The target is a DUF6894 domain-containing protein from Bradyrhizobium.

Target sequence: MRRYFFDQREGDEMIPDEQGIDLVSLEAMQHEATLALAHLAKDEVRRCTIDAPARRLAINVRDEGGPVLRATFTFEIRRFQ

Starting nanobody, numbered sequentially along the chain: EVQLVESGGGLVQAGGSLRLSCAASGRTDSIFSMGWFRQAPGKERTFVARISADGGITYYADSVKGRFTISRDNAKNTVYLQMNSLKPEDTAIYYCAARGITGGGVLRTYWGQGTQVTVSS

A model of the two together, with the target as the first chain:
């Protein structure tokens, strides 16, 4: 059991997770990060327009020892021609 | 915001069973994970069980595996903890937790007020 912190990255902005949560395994932590990212991405996709710059969202996970993993979502809509 | 209301706690003999419920209200569509934690007298709050919002992924603390089962009813936004083969060591306040995204786009953990479980020998 270890406490993990899920910092959000939206472009160059970082929103630190000041609470954290105890999780039983790396697999549990990975699933938590990807579930959180999917929910953040749902709102961002609704704001994306044709030819807008690519949008990048990330969850940076850390524990007492520092960074552990990063989950990233990137999307854009580009017109051909 | 999300509000969580626990129920189902009480006094039970060792070896007995209880079922806890946690009903979520408010911005429930923003919830991606729910679970249970417990706090014994004089101890820190510890993880018990967790379930993803789609119900497909569950995790348990080693101390409760095989005895406790977490489940959810998507239609009611309610998570359950079925506790079987209870031991005096399971005596604690059990807290429901939900993780979700606020209206401002920020991850947040929401906590209920807790429900007491007492297991007598």
């Amino acid at each position: 059991m270890r406490r993990y912190f899920f910092d959000q990255r939206e472009g160059d902005e970082m929103i630190p997770d000041e609470q954290g949560i105890d999780l039983v395994s790396l697999e549990a932590m990975q699933h938590e990060a990807t579930l959180a990212l999917a929910h953040l991405a749902k709102d961002e996709v609704r704001r994306c327009t044709i030819d807008a710059p690519a949008r990048r969202l990330a969850i940076n996970v850390r524990d007492e020892g520092g960074p552990v993993l990063r989950a990233t979502f990137t999307f854009e809509i580009r017109r051909f021609q | 915001e999300v509000q969580l209301v626990e129920s189902g706690g009480g006094l039970v003999q060792a070896g007995g069973s209880l079922r806890l419920s946690c009903a979520a209200s408010g911005r429930t569509d923003s919830i991606f994970s729910m679970g249970w934690f417990r706090q014994a007298p004089g101890k820190e709050r510890t993880f018990v069980a967790r379930i993803s919002a789609d119900g497909g992924i569950t995790y348990y603390a080693d101390s409760v595996k095989g005895r406790f089962t977490i489940s959810r009813d998507n239609a009611k936004n309610t998570v359950y903890l079925q506790m079987n083969s209870l031991k005096p060591e399971d005596t604690a306040i059990y807290y429901c937790a939900a993780r979700g995204i606020t209206g401002g786009g920020v991850l947040r953990t929401y906590w209920g007020q807790g429900t007491q479980v007492t297991v007598s020998s």

Every structure here is computed, and every verdict on binding is drawn from those models rather than from measurement.

With the starting nanobody as our template, what does I57L in CDR2 do?

Prediction: The mutant ranks about the same, so the template stays. Leucine rests against target His31 as isoleucine does, suggesting that either shape fits. Binder Tyr59 loses its hydrogen bond to the backbone of target Glu27 at no evident cost.

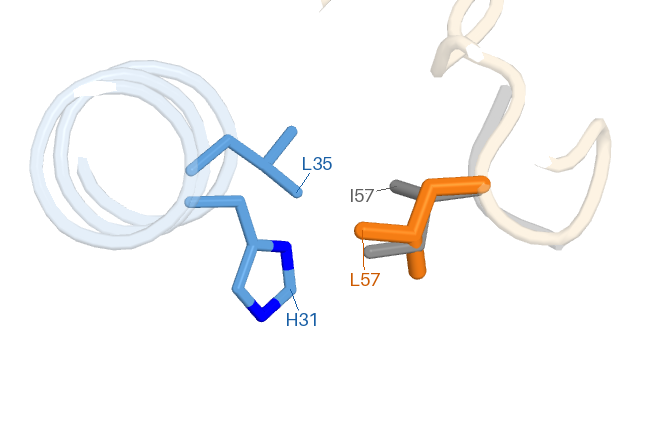
I57L beside target His31 and Leu35, with the old side chain gray, the new one orange and target residues blue. Throughout, dashed lines are the polar contacts of just the one model drawn; the text follows the consensus of the predictions, so the two can differ.

What happens when I31H in CDR1 joins R99Y and I101F in CDR3?

Prediction: This ranks far worse, and the binder cannot be placed reliably. In the template, binder Arg99 forms a salt bridge with target Glu32, binder Ile101 lies against target His39 and Leu40, and binder Ile31 only grazes that histidine. Lost charge or added bulk could be responsible.

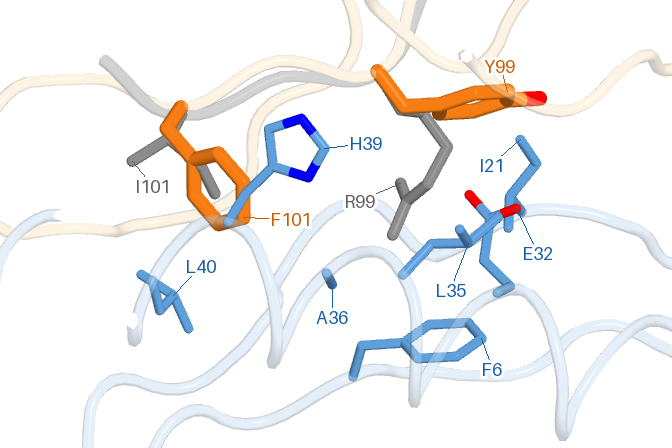
I101F and R99Y laid onto the template's pose, near target Glu32, His39 and Leu40.

How does G55E in CDR2 fare?

Prediction: It ranks better and becomes the template. Glycine makes no steady contact, whereas glutamate reaches target His31 with a hydrogen bond. That gain plausibly outweighs the loss of the bond between binder Tyr59 and the backbone of target Glu27.

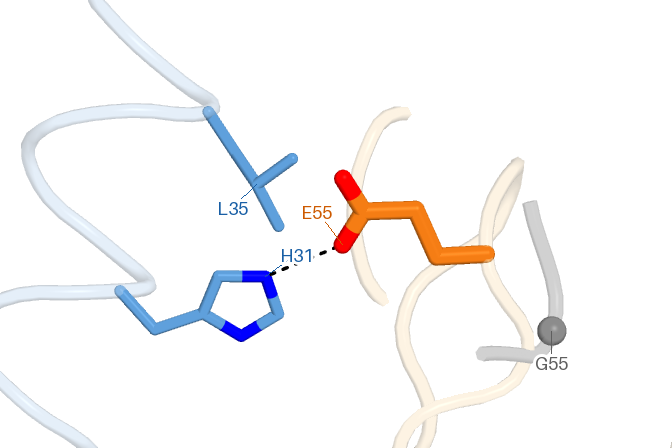
G55E beside target His31 and Leu35.

What would you expect from L107F in CDR3?

Prediction: The mutant ranks far worse, with no dependable binding geometry. Binder Leu107 sits against target Ala36 while its backbone hydrogen-bonds to target Gln8. A rigid ring may not fit without displacing that backbone.

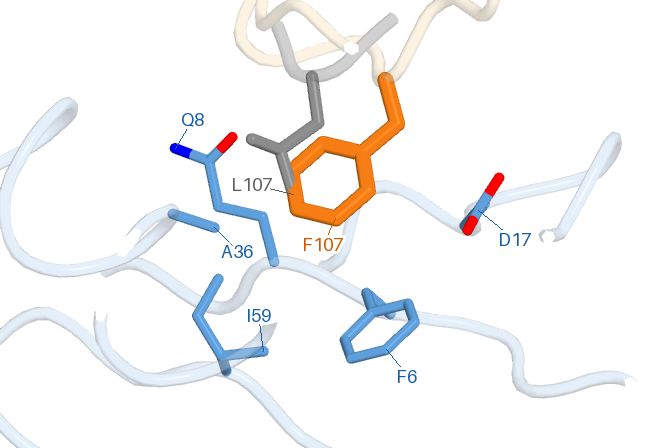
L107F among target Phe6, Gln8, Ala36 and Ile59.

What if S30N and S33G in CDR1 accompany R99Q?

Prediction: Together they rank far worse, leaving the complex uncertain. Binder Ser30 only brushes target His39, but binder Ser33 and Arg99 hold target Glu32 by a hydrogen bond and a salt bridge. Removing the hydroxyl and the charge probably leaves that carboxylate poorly partnered.

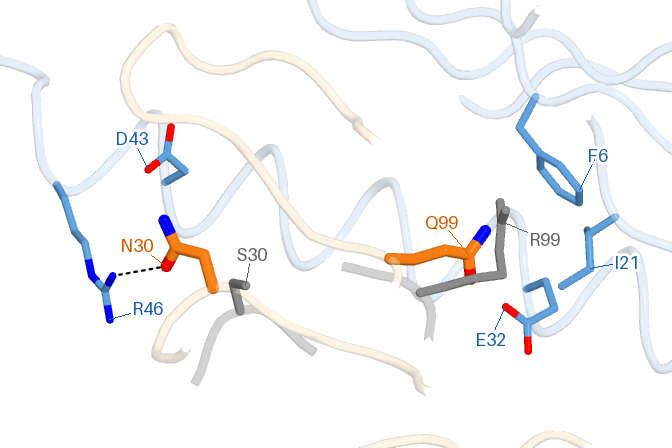
R99Q and S30N with target Ile21, Glu32, Asp43 and Arg46.

Where do E55L, G105S and L107G leave us?

Prediction: The combination ranks far worse and finds no convincing placement. Leucine cannot reproduce binder Glu55's hydrogen bond to target His31. Binder Gly105 and Leu107 engage target Gln8 through their backbones, so altering them may reshape CDR3, besides removing the side chain that meets target Ala36.

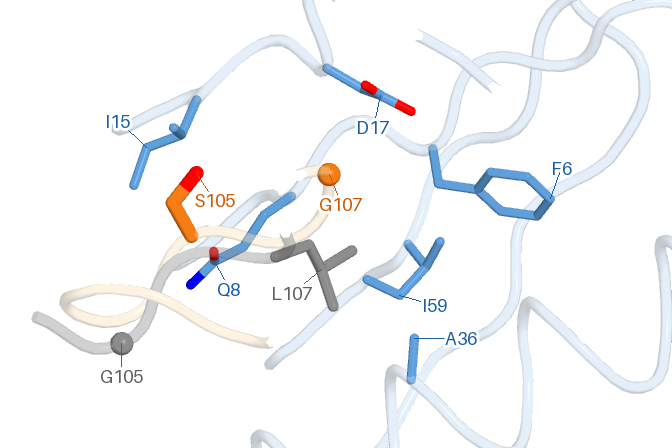
L107G and G105S near target Gln8, Ile15 and Ala36.

How about Y59K in CDR2 with I101L and L107F?

Prediction: This mutant ranks far worse, and its contacts are unresolved. L107F alone already causes a large drop, so the other mutations cannot be judged. They alter binder Ile101, beside target His39 and Leu40, and binder Tyr59, which covers target Val24, Glu27 and Ala28 and hydrogen-bonds to target His31.

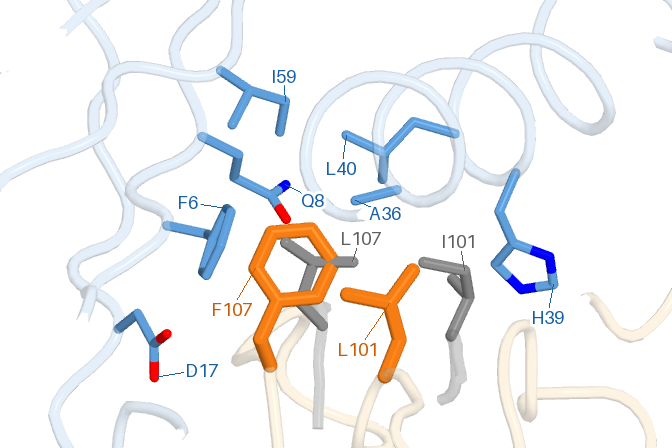
L107F and I101L with target Gln8, Ala36, His39 and Leu40.

What does R99A do by itself?

Prediction: It ranks worse. Arginine lies along target Ile21 and Glu32 and pairs with the latter's charge, while alanine scarcely reaches that glutamate. A new contact between binder Leu107 and target Leu40 apparently fails to compensate.

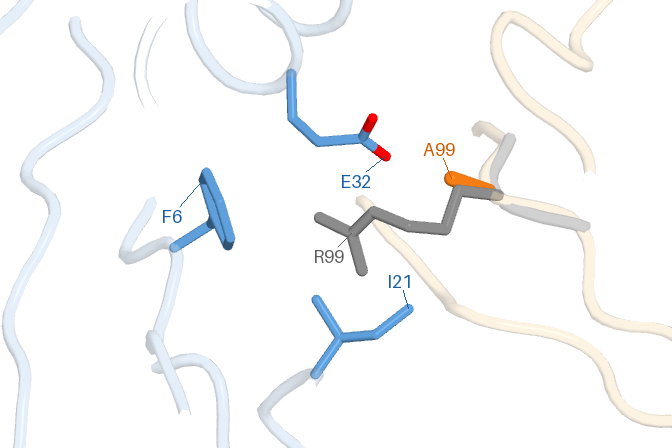
R99A beside target Phe6, Ile21 and Glu32.

What follows from R108Y in CDR3?

Prediction: The mutant ranks far worse, with no trustworthy model of the complex. Binder Arg108 only skims target Gln19, so the contacts do not explain the drop.

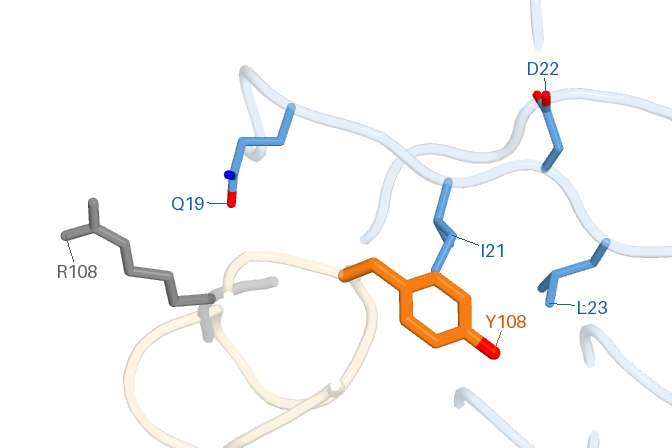
R108Y laid onto the template's pose, near target Gln19, Ile21, Asp22 and Leu23.

How do S30P, R50I and R99E fare together?

Prediction: They rank far worse, and no clear arrangement emerges. Binder Arg50, in CDR2, and Arg99 each form a salt bridge with target Glu32. The mutant removes these and introduces a like charge, which probably repels. Proline may also constrain CDR1.

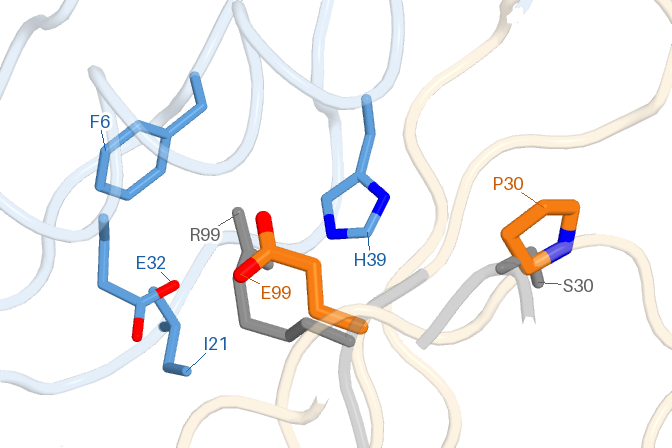
R99E and S30P with target Ile21, Glu32 and His39.

What comes of F32Y in CDR1 with E55N and I101T?

Prediction: This set ranks worse. Binder Tyr32 keeps phenylalanine's contacts with target Glu32, Leu35, Ala36 and His39, and binder Thr101 still meets target His39 and Leu40, but binder Asn55 hardly reaches target His31. Target Glu32 loses its hydrogen bond from binder Ser33 and its packing with binder Arg99. The lost hydrogen bonds may outweigh new contacts with target Leu35 and Leu40, though no mutation can be singled out.

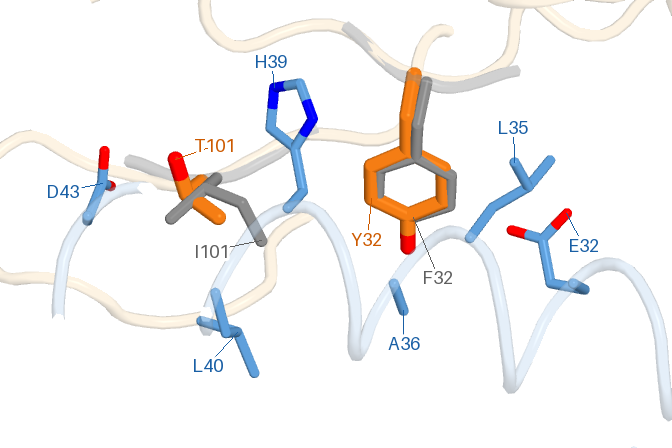
F32Y and I101T along target Glu32, Leu35, His39 and Leu40.

And what of F32S alone?

Prediction: Serine ranks far worse, leaving the binder's position in doubt. Binder Phe32 spreads across the target helix from Glu32 to His39, a surface that a small polar side chain presumably cannot cover.

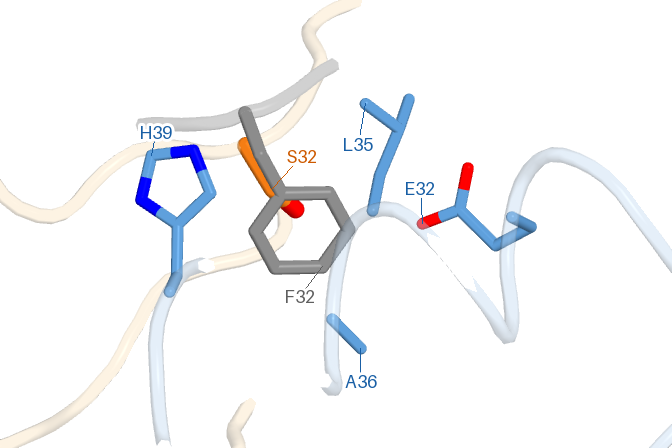
F32S beside target Glu32, Leu35, Ala36 and His39.

What if M34V in CDR1 accompanies R99H and I101V?

Prediction: The mutant ranks better, and all three mutations enter the template. Binder His99 trades the salt bridge to target Glu32 for a hydrogen bond, keeps arginine's packing and also reaches target Phe6. Binder Val101 retains target His39 and Leu40, while position 34 makes no steady contact before or after. Elsewhere, binder Arg50 and Leu107 gain target Ile21 and Leu40 respectively, as binder Phe37 and Tyr59 lose target Ile21 and Glu27. A ring that hydrogen-bonds may suit this partly oily, partly acidic spot, but histidine's contribution is not isolated.

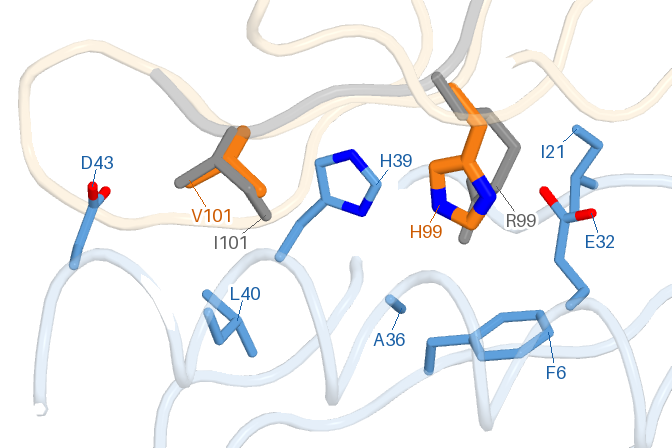
R99H and I101V with target Phe6, Ile21, Glu32, His39 and Leu40.

What would you expect from A53L in CDR2?

Prediction: Leucine ranks better and is carried forward. Neither residue steadily touches the target, and binder Phe32 loses contact with target Glu32, so the contacts leave this gain unexplained.

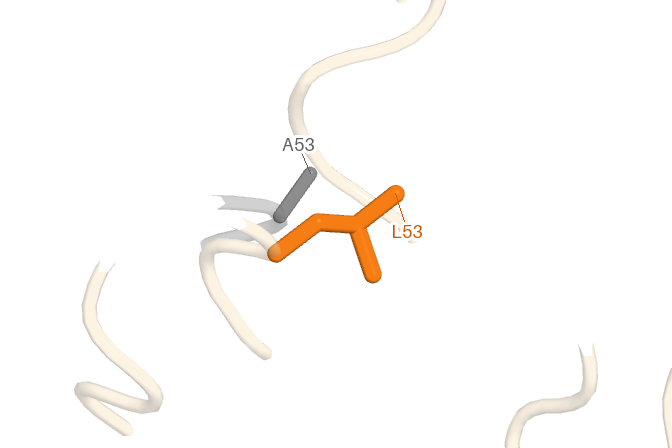
A53L, with no target residue close enough to be drawn.

How does F32K fare on this template?

Prediction: It ranks far worse and yields no reliable complex. Phenylalanine covers target Leu35, Ala36 and His39. Lysine, like serine, lacks the broad nonpolar face that this patch seems to prefer.

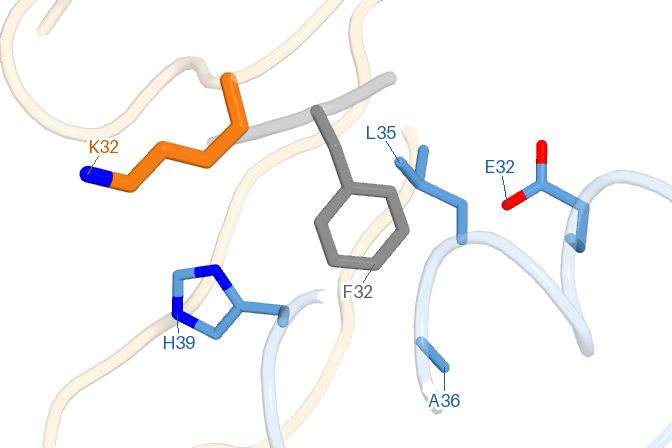
F32K beside target Glu32, Leu35, Ala36 and His39.

What does D29S in CDR1 do?

Prediction: The ranking is essentially unchanged, and the template stays. Aspartate has no steady partner and serine merely grazes target His39, consistent with a peripheral position.

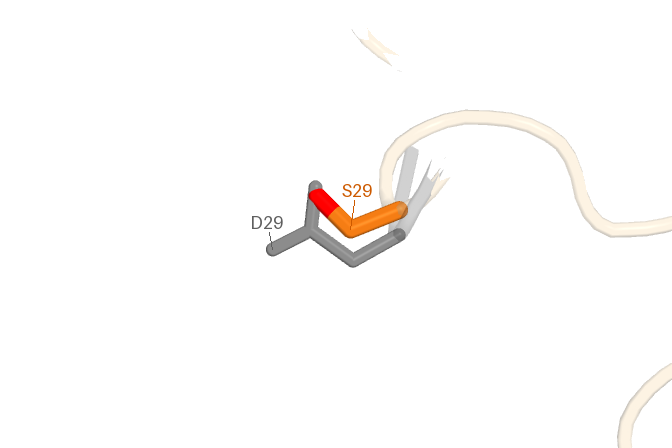
D29S, with no target residue near enough to be shown.

Where does L107Y land?

Prediction: Tyrosine ranks far worse, and the binder's placement becomes uncertain. Binder Leu107 now nestles against target Ala36, Leu40 and Ile59, its backbone still bonded to target Gln8. As with phenylalanine, the ring is probably too bulky for this recess.

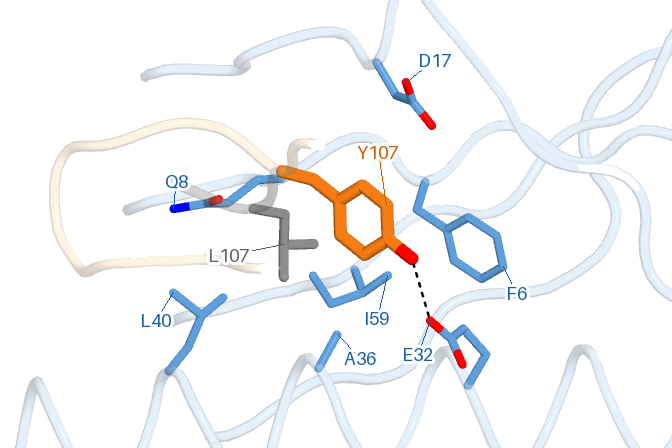
L107Y among target Gln8, Ala36, Leu40 and Ile59.

What follows from D54E in CDR2?

Prediction: The mutant ranks about level with the template and is not kept. Aspartate only brushes target His39, and glutamate keeps the charge without a steady contact, so little seems to be at stake.

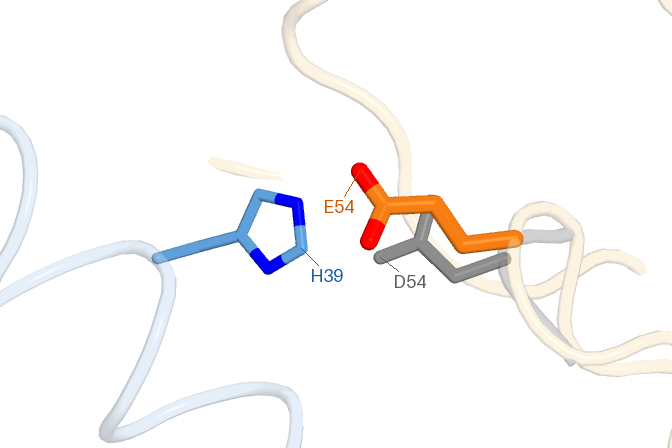
D54E near target His39.

How about I57V?

Prediction: It ranks much the same, so isoleucine remains. Valine also leans on target His31, suggesting that this position accepts various branched aliphatic side chains.

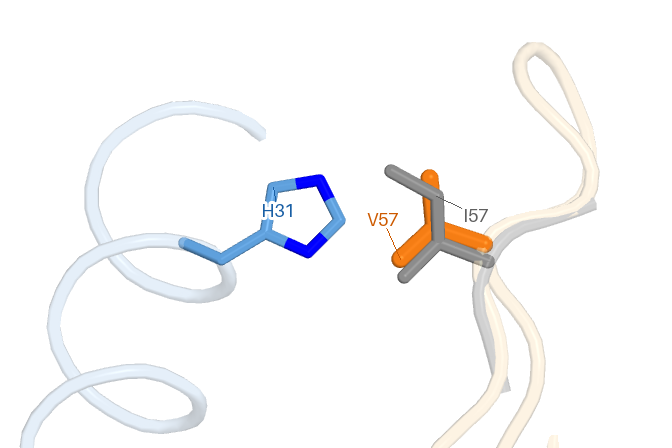
I57V beside target His31.

The best design carries M34V, A53L, G55E, R99H and I101V. It ranks far better than the start, and its interface is predicted with moderate confidence.

Final sequence: EVQLVESGGGLVQAGGSLRLSCAASGRTDSIFSVGWFRQAPGKERTFVARISLDEGITYYADSVKGRFTISRDNAKNTVYLQMNSLKPEDTAIYYCAAHGVTGGGVLRTYWGQGTQVTVSS

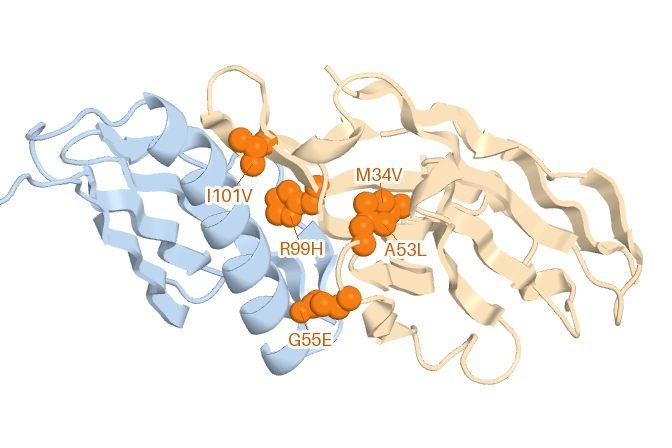
The final complex, with the target pale blue, the binder pale orange and side chains that differ from the start as orange spheres.

So what does this target want from a binder? Along its helix, the predictions favor nonpolar cover of fitting size: binder Phe32 over target Leu35, Ala36 and His39, valine or isoleucine at binder position 101, and binder Leu107 against target Ala36, Leu40 and Ile59. Around target Glu32 they favor positive charge and hydrogen-bond donors, supplied by binder Arg50, Ser33 and His99. Target His31 takes hydrogen bonds from binder Glu55 and Tyr59, with an aliphatic residue at binder position 57 alongside. The CDR3 backbone bonds to target Gln8 and Gln19, while the binder's framework Phe47 covers target Met1 and Val24.

The predictions also favor binder Leu53 and Arg108, for reasons the contacts do not reveal. They disfavor aromatic rings at binder position 107, small polar or charged residues at 32, alanine at 99, and combinations that strip target Glu32 of its polar partners.